Fitting a nanobody to a DUF5348 domain

How does a protein grip a surface where oily rings lie among charged side chains? Covering a ring releases water, but burying a charge without a partner costs energy. That is the problem posed by our target, a DUF5348 domain-containing protein from Bacillaceae. None of these binders has been made or tested, so structures and binding effects alike are predictions.

The target: MGDLLSLLTEYRHRQVVVNFYEEDELVARDGFFFDGIERSDGLLSFIKDGRIRWSIRLDDYPSYEIVHDFPRRYRFYGQHRAVELYFPS

The starting nanobody: QVKLEESGGGLVQAGGSLRLSCAASERASRLLAMAWFRQAPGAEREFVAVIYTGDGFAYYADSVKGRFTISRDNAKVTVYLQMNNLKREDTAVYFCAVEKAVRTGGLLKLKAYWGQGTQVTVSS

Here is the predicted structure of the unmutated complex.
């Protein structure tokens, strides 16, 4: 987890795209900018202007992957859901 | 397992165009994403473009943005790469890839399947 947080922090001020998967479907997408990342109370939170813009509950996603073949993609895996962070630039 | 068949590679002059195709086998239902990668001799494989099958949203490597367009046939599991204004640095073997959801260890994960590649050579 610490290596992941360090990697994600390198993308401050860049757009992140969040892809949400349920079962075998992409069900939603979000996009935002952030200036900080915080881990507290089981949440990984992306901060913009002192406020939480987006967060993920780590207990719901017990595994993560730094995707090597698809660069700038970071994935969180749960039982029936997955979340992918993608950095277009 | 998903089997992929690329075609459309060849020799083209700089400034020219090519269109690559990749057809997935009949076992390739429920694909989440379809993508192109390339590998030049002596280099690591690099991302070129991806299209998400759910909403058709596409992303491109910076080096090809504005010159390459990824698309898919909604009637078939076929992905295309239209390559315009080709440059010598675009010379590479181009690989098709697809992703689908799989269950591993009680978790929903994403797995990639790869084609064998098609050669694109851009001459002076």
């Amino acid at each position: 987890m610490g290596d992941l947080l360090s990697l994600l922090t390198e993308y401050r001020h860049r757009q992140v795209v969040v892809n949400f998967y349920e079962e075998d479907e992409l069900v939603a997408r979000d996009g935002f900018f952030f200036d900080g990342i915080e881990r507290s109370d089981g949440l990984l939170s992306f901060i913009k202007d002192g406020r939480i813009r987006w967060s993920i509950r780590l207990d719901d996603y017990p595994s993560y992957e730094i995707v090597h073949d698809f660069p700038r993609r970071y994935r969180f895996y749960g039982q029936h859901r997955a979340v992918e962070l993608y950095f277009p630039s | 397992q998903v089997k992929l068949e690329e075609s459309g590679g060849g020799l083209v002059q700089a400034g020219g165009s090519l269109r690559l195709s990749c057809a997935a086998s009949e076992r390739a239902s429920r694909l989440l994403a379809m993508a192109w990668f390339r590998q030049a001799p002596g280099a690591e494989r690099e991302f070129v473009a991806v299209i998400y099958t759910g909403d058709g949203f596409a992303y491109y490597a910076d080096s090809v943005k504005g010159r390459f367009t990824i698309s898919r046939d909604n009637a078939k599991v076929t992905v295309y790469l239209q390559m315009n204004n080709l440059k010598r640095e675009d010379t590479a073997v181009y690989f098709c890839a697809v992703e689908k959801a799989v269950r591993t260890g009680g978790l929903l994960k994403l797995k990639a399947y790869w084609g064998q590649g098609t050669q694109v050579t851009v001459s002076s």

Numbering runs sequentially along each chain rather than following an antibody scheme. Swaps are always in the binder, and the residues they touch belong to the target. Each mutant is built on the running best and compared with it.

Problem. The binder's Phe57, in the CDR2 loop, rests against target Arg29. If Phe57Trp were made, would predicted binding suffer?

Solution. No, it would hold steady, and the running best stays. Tryptophan also rests on Arg29, so either ring seems to serve.

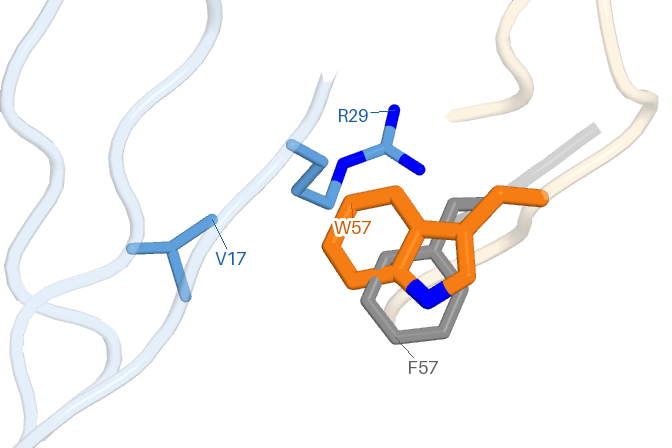
Phe57Trp near target Val17 and Arg29, with the old side chain gray, the new one orange and target residues blue. Here and below, any dashes link polar atoms that lie close in one sampled model; only those that persist from model to model count as bonds in the text.

Problem. Arg30 in CDR1 forms a salt bridge with Asp24. Leu108 in CDR3 touches Glu23, His80 and Arg81 and hydrogen-bonds to Gly78, backbone to backbone. Will Arg30Tyr + Leu108Tyr let the modelled binder engage more strongly?

Solution. No, about as strongly, so neither is kept. Tyr108 adds Tyr21, Glu22 and Ala82 to its contacts, while Tyr30 only grazes Asp24. Gain and loss may cancel, or both may matter little.

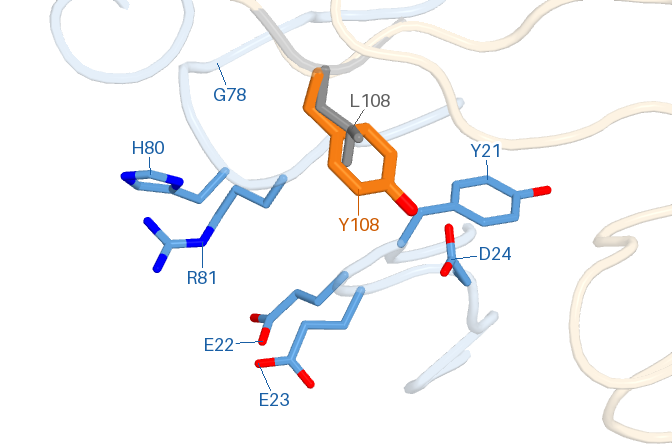
Leu108Tyr amid target Tyr21, Glu23, His80 and Arg81.

Problem. Asp55 in CDR2 pairs with Arg29. Does Asp55Phe push predicted affinity up or down?

Solution. Down, a long way. The ring lies against Leu26 and Arg29, but that contact apparently cannot replace the salt bridge. We keep aspartate.

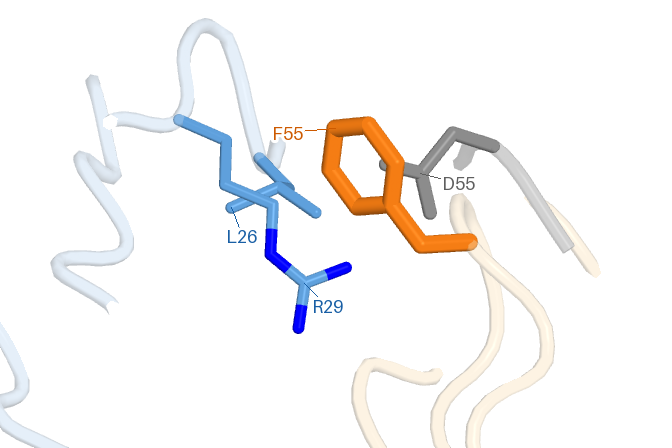
Asp55Phe beside target Leu26 and Arg29.

Problem. Arg30 pairs with Asp24, and Tyr59 in CDR2 lies against Tyr86 and Pro88. Is Arg30Asn + Tyr59Met predicted to bind better or worse than the running best?

Solution. Worse, and it is set aside. Asn30 hardly reaches Asp24, and Met59 holds Tyr86 but loses Pro88. Either swap could be responsible.

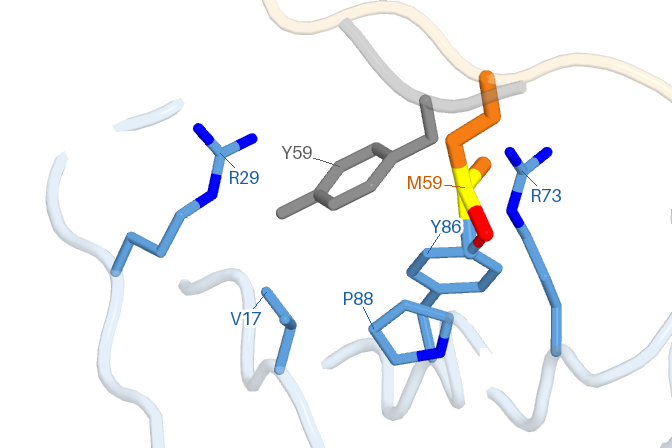
Tyr59Met near target Arg73, Tyr86 and Pro88.

Problem. In CDR3, Glu99 touches Phe70 and pairs with Arg75, though it lies near the like-charged Glu84. Ala101 touches Asp24. Before Glu99Val + Ala101Lys goes on an order sheet, is it expected to hurt binding?

Solution. Yes, severely, and no reliable pose emerges. Losing the Arg75 bridge or crowding in a lysine could explain it. Both are dropped.

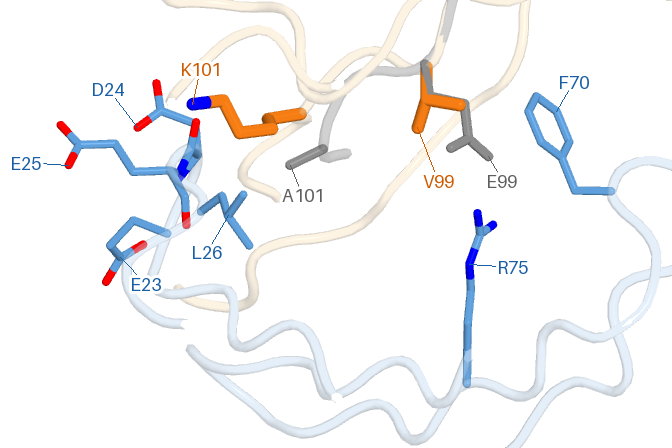
Glu99Val + Ala101Lys laid onto the earlier design's pose, near target Asp24, Phe70 and Arg75.

Problem. Leu32 in CDR1 sits against Tyr21 and Glu25. If Leu32Asp were made, would predicted binding suffer?

Solution. Yes, badly, and the binder cannot be placed with confidence. Aspartate probably gives up nonpolar contact with the ring while bringing negative charge to an acidic patch. Leucine stays.

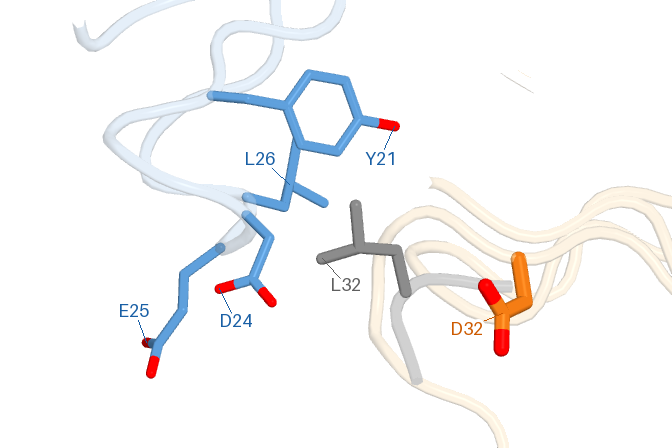
Leu32Asp near target Tyr21, Asp24 and Glu25.

Problem. Ala112 in CDR3 just brushes Phe70. Will Ala112Leu let the modelled binder engage more strongly?

Solution. Yes, and this becomes the running best. Leucine reaches both Asp69 and Phe70, plausibly filling space that alanine leaves empty. The binder's Phe47 also meets Phe70, and its Tyr52 gains Asn19 and Leu26. Its Arg30 loses the bridge to Asp24, which therefore looks dispensable.

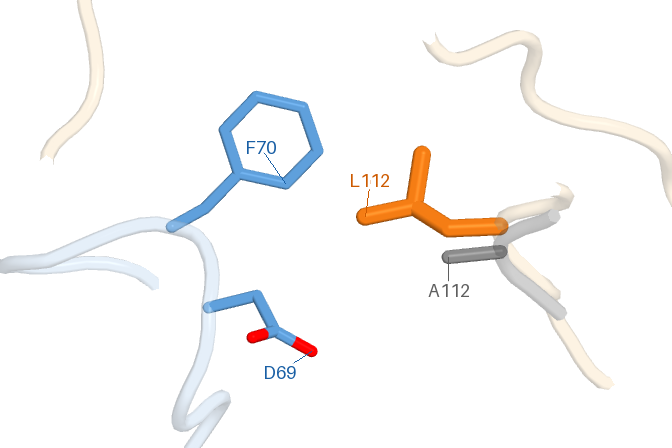
Ala112Leu beside target Asp69 and Phe70.

Problem. Leu32 touches Tyr21 and Glu25, while Leu110 in CDR3 touches Tyr21, Arg75 and Tyr77. Does Leu32Asn + Leu110Ala push predicted affinity up or down?

Solution. Sharply down, with no trustworthy pose, so both leucines stay. The pair removes nonpolar cover from Tyr21, a likely cause, though we cannot divide the blame.

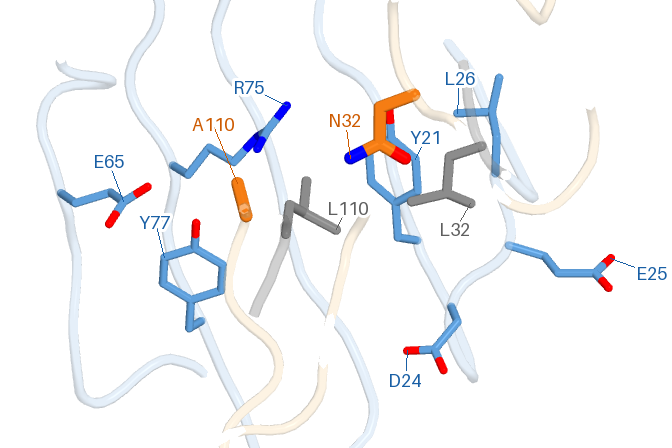
Leu32Asn + Leu110Ala near target Tyr21, Glu25, Arg75 and Tyr77.

Problem. Tyr52 in CDR2 hydrogen-bonds to Asn19 and Arg73 and touches Leu26. Leu108 lies against Glu23, His80 and Arg81, its backbone bonded to Gly78. Is Tyr52Thr + Leu108Gln predicted to bind better or worse?

Solution. Far worse, without a dependable pose, and we discard it. Threonine is probably too short for tyrosine's bonds, and glutamine may pack less well than leucine. Neither is tested alone.

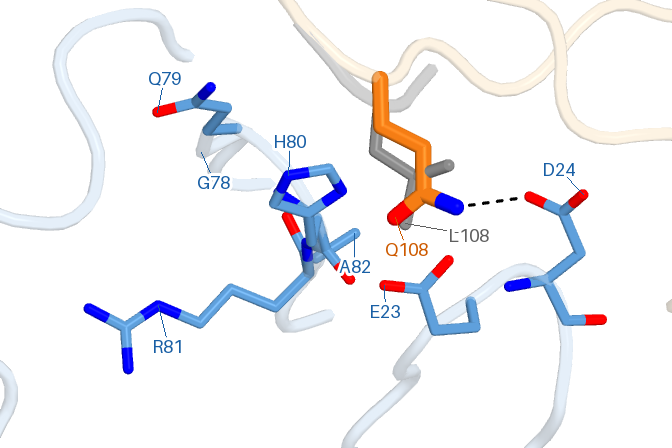
Leu108Gln near target Glu23, Gly78, His80 and Arg81.

Problem. Arg103 in CDR3 hydrogen-bonds to the backbone of Gln79. Is Arg103Lys expected to hurt binding?

Solution. No, it is essentially neutral, and arginine stays. Lysine only skims Gln79 and His80, suggesting that the bond contributes little.

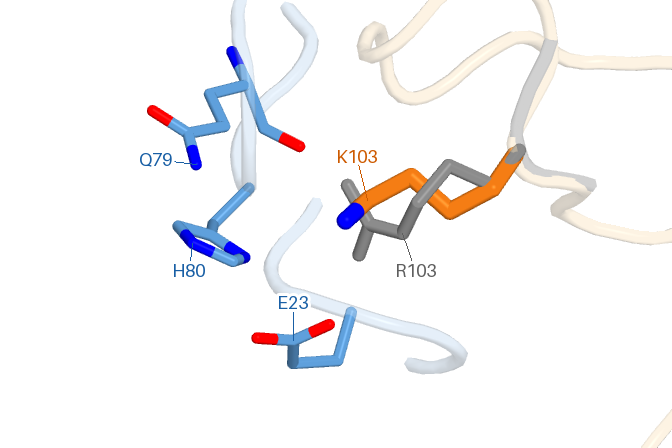
Arg103Lys near target Gln79 and His80.

Problem. Ala101 sits against Asp24. If Ala101Val were made, would predicted binding suffer?

Solution. Yes, so alanine stays. Valine still touches Asp24, and the binder's Lys109 and Leu110 even gain hydrogen bonds to Ser63 and Tyr77. These contacts do not explain the loss, though a branched side chain might strain the loop.

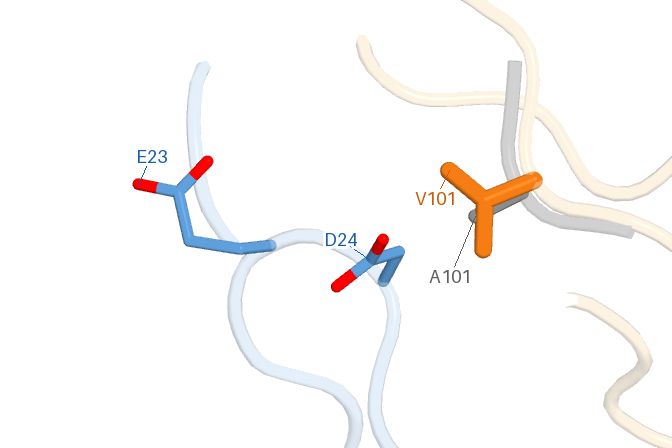
Ala101Val beside target Glu23 and Asp24.

Problem. Leu110 spans Tyr21, Arg75 and Tyr77. Will Leu110Val let the modelled binder engage more strongly?

Solution. No, much less strongly, and it is dropped. Valine keeps Arg75 and Tyr77 but misses Tyr21. Despite gains elsewhere, including a bridge from the binder's Glu99 to Arg73, reaching that ring seems important.

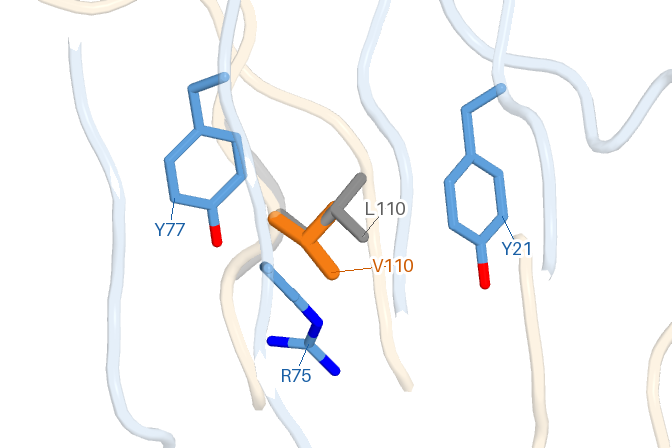
Leu110Val among target Tyr21, Arg75 and Tyr77.

Problem. Gly106 in CDR3 makes only glancing contact with Gln79. Does Gly106Ala push predicted affinity up or down?

Solution. Down, so glycine stays. Alanine adds no contact, and the binder's Arg103 loses its bond to Gln79. Since Arg103Lys loses that bond harmlessly, a likelier reason is that the loop needs glycine's backbone freedom.

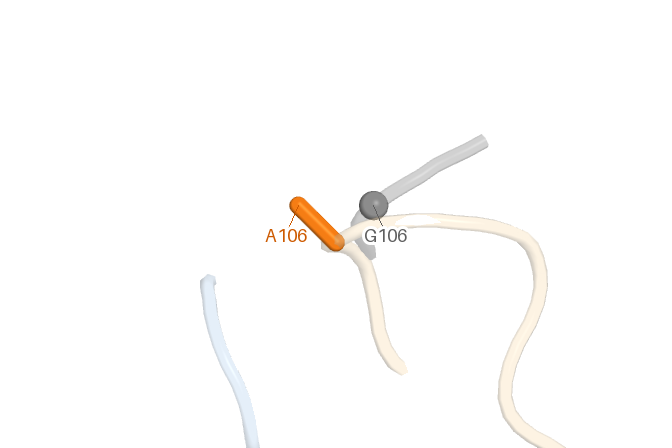
Gly106Ala, with no target residue close enough to be drawn.

Problem. Tyr59 now touches Val17 and Tyr86. Is Tyr59Phe predicted to bind better or worse?

Solution. Neither, it is about the same, and the running best stands. Phenylalanine keeps Tyr86, while the binder's Tyr52 loses its bond to Asn19. The hydroxyl at 59 appears to add little.

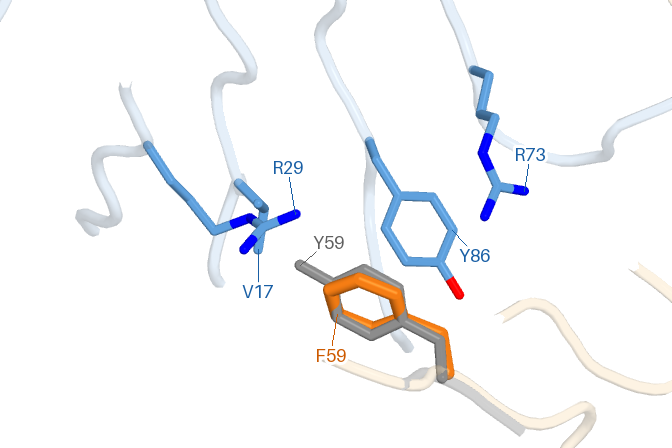
Tyr59Phe near target Val17, Arg73 and Tyr86.

Problem. Stay with Tyr59, against Val17 and Tyr86. Is Tyr59Glu expected to hurt binding?

Solution. No, it actually helps, and we carry it forward. Glutamate still touches Tyr86 and forms a salt bridge with Arg73. That pairing, which tyrosine, phenylalanine and methionine cannot offer, probably accounts for the gain.

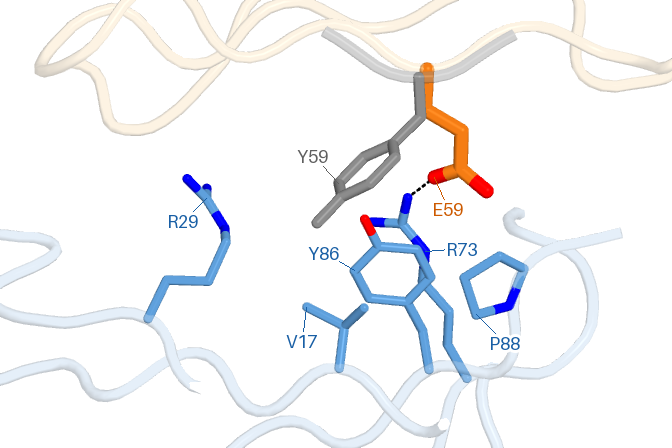
Tyr59Glu near target Val17, Arg73 and Tyr86.

Problem. Leu112 covers Asp69 and Phe70. If Leu112Ile were made, would predicted binding suffer?

Solution. Yes, and leucine stays. Isoleucine holds Phe70 but loses Asp69. The two are isomers, so where the side chain branches seems to matter here.

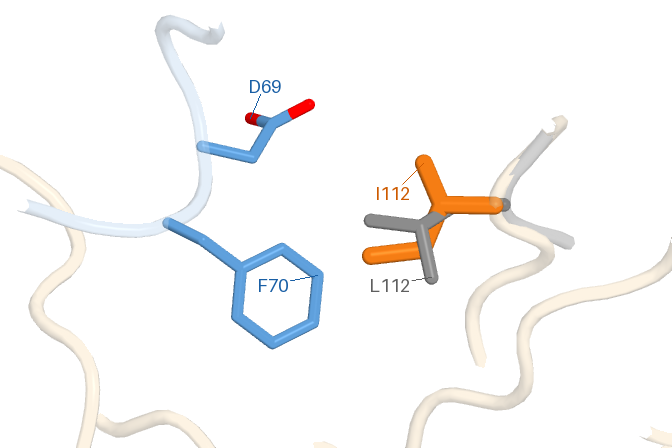
Leu112Ile beside target Asp69 and Phe70.

Problem. Glu59 pairs with Arg73 and touches Tyr86, while Thr104 in CDR3 has no lasting target contact. Will Glu59Tyr + Thr104Arg let the modelled binder engage more strongly?

Solution. No, less strongly, so neither is kept. Tyr59 touches Tyr86 and Pro88 but forfeits the bridge, and Arg104 finds no steady partner. Given the earlier Tyr59Glu result, the lost bridge is the likely cause.

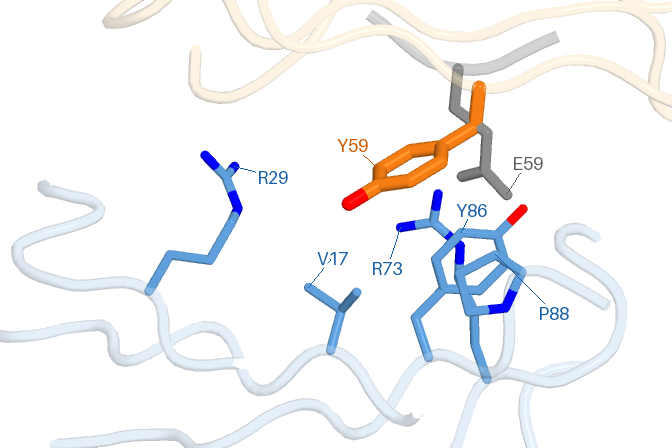
Glu59Tyr near target Arg73, Tyr86 and Pro88.

Problem. Leu107 in CDR3 rests on Pro62 and Gly78. Does Leu107Phe push predicted affinity up or down?

Solution. Neither direction, it seems, and leucine stays. The ring adds Gln79, but the binder's Leu108 loses His80 and its Tyr52 loses Asn19. The changes may roughly balance.

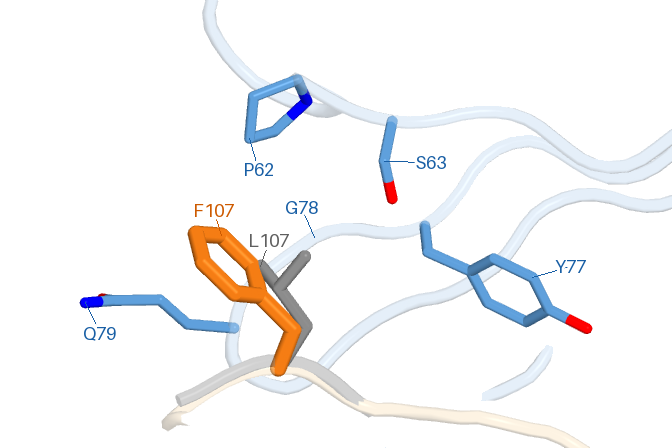
Leu107Phe near target Pro62, Gly78 and Gln79.

Problem. Gly54 in CDR2 has no lasting target contact, and Leu110 spans Tyr21, Arg75 and Tyr77. Is Gly54Arg + Leu110Ile predicted to bind better or worse?

Solution. Better, and both are kept. Arg54 forms a salt bridge with Glu25 and hydrogen-bonds to the backbone of Leu26. Isoleucine, unlike valine, retains all three of leucine's partners. The arginine's new contacts are a plausible source of the gain, but neither swap is tested alone.

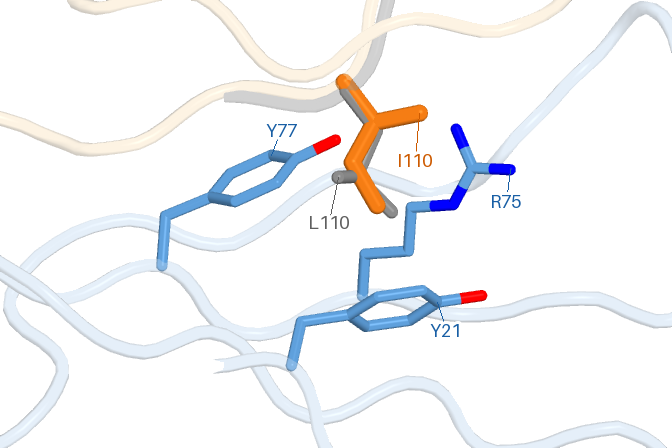
Leu110Ile among target Tyr21, Arg75 and Tyr77.

The best design overall carries Gly54Arg + Tyr59Glu + Leu110Ile + Ala112Leu. It is predicted to bind far better than the starting nanobody, with a confidently modelled interface.

Its sequence: QVKLEESGGGLVQAGGSLRLSCAASERASRLLAMAWFRQAPGAEREFVAVIYTRDGFAEYADSVKGRFTISRDNAKVTVYLQMNNLKREDTAVYFCAVEKAVRTGGLLKIKLYWGQGTQVTVSS

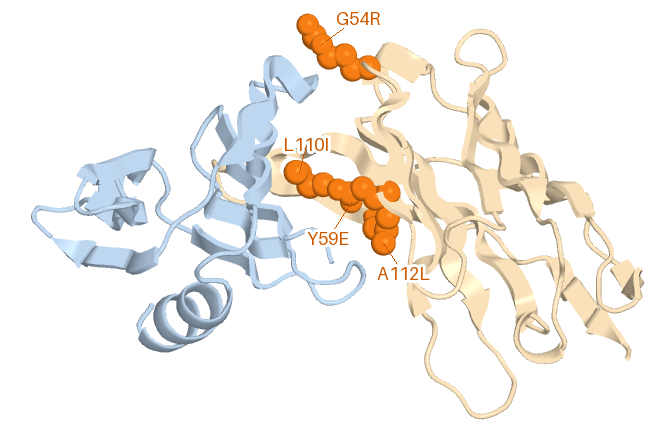
The final complex, with the target pale blue, the binder pale orange and side chains that differ from the start as orange spheres.

What, then, does this target want? The predictions favor well-fitted nonpolar side chains on its rings. Target Tyr21 is covered by the binder's Leu32 and by leucine or isoleucine at 110. Target Asp69 and Phe70 suit leucine at 112, alongside the binder's framework residues Phe37, Phe47 and Trp114.

Around these, the predictions favor matched charges: binder Asp55 for target Arg29, Glu59 for Arg73, and probably Arg54 for Glu25 and Glu99 for Arg75. The binder's Tyr52 also looks worth keeping for its hydrogen bonds, although the evidence for positions 52, 54 and 99 comes only from paired swaps.

They disfavor an acid at binder position 32, a short side chain at 110, a ring in place of Asp55, isoleucine at 112, and added bulk at Ala101 or Gly106. Larger rings at 57 and 107 bring no predicted benefit, so touching more of the target is not enough in itself.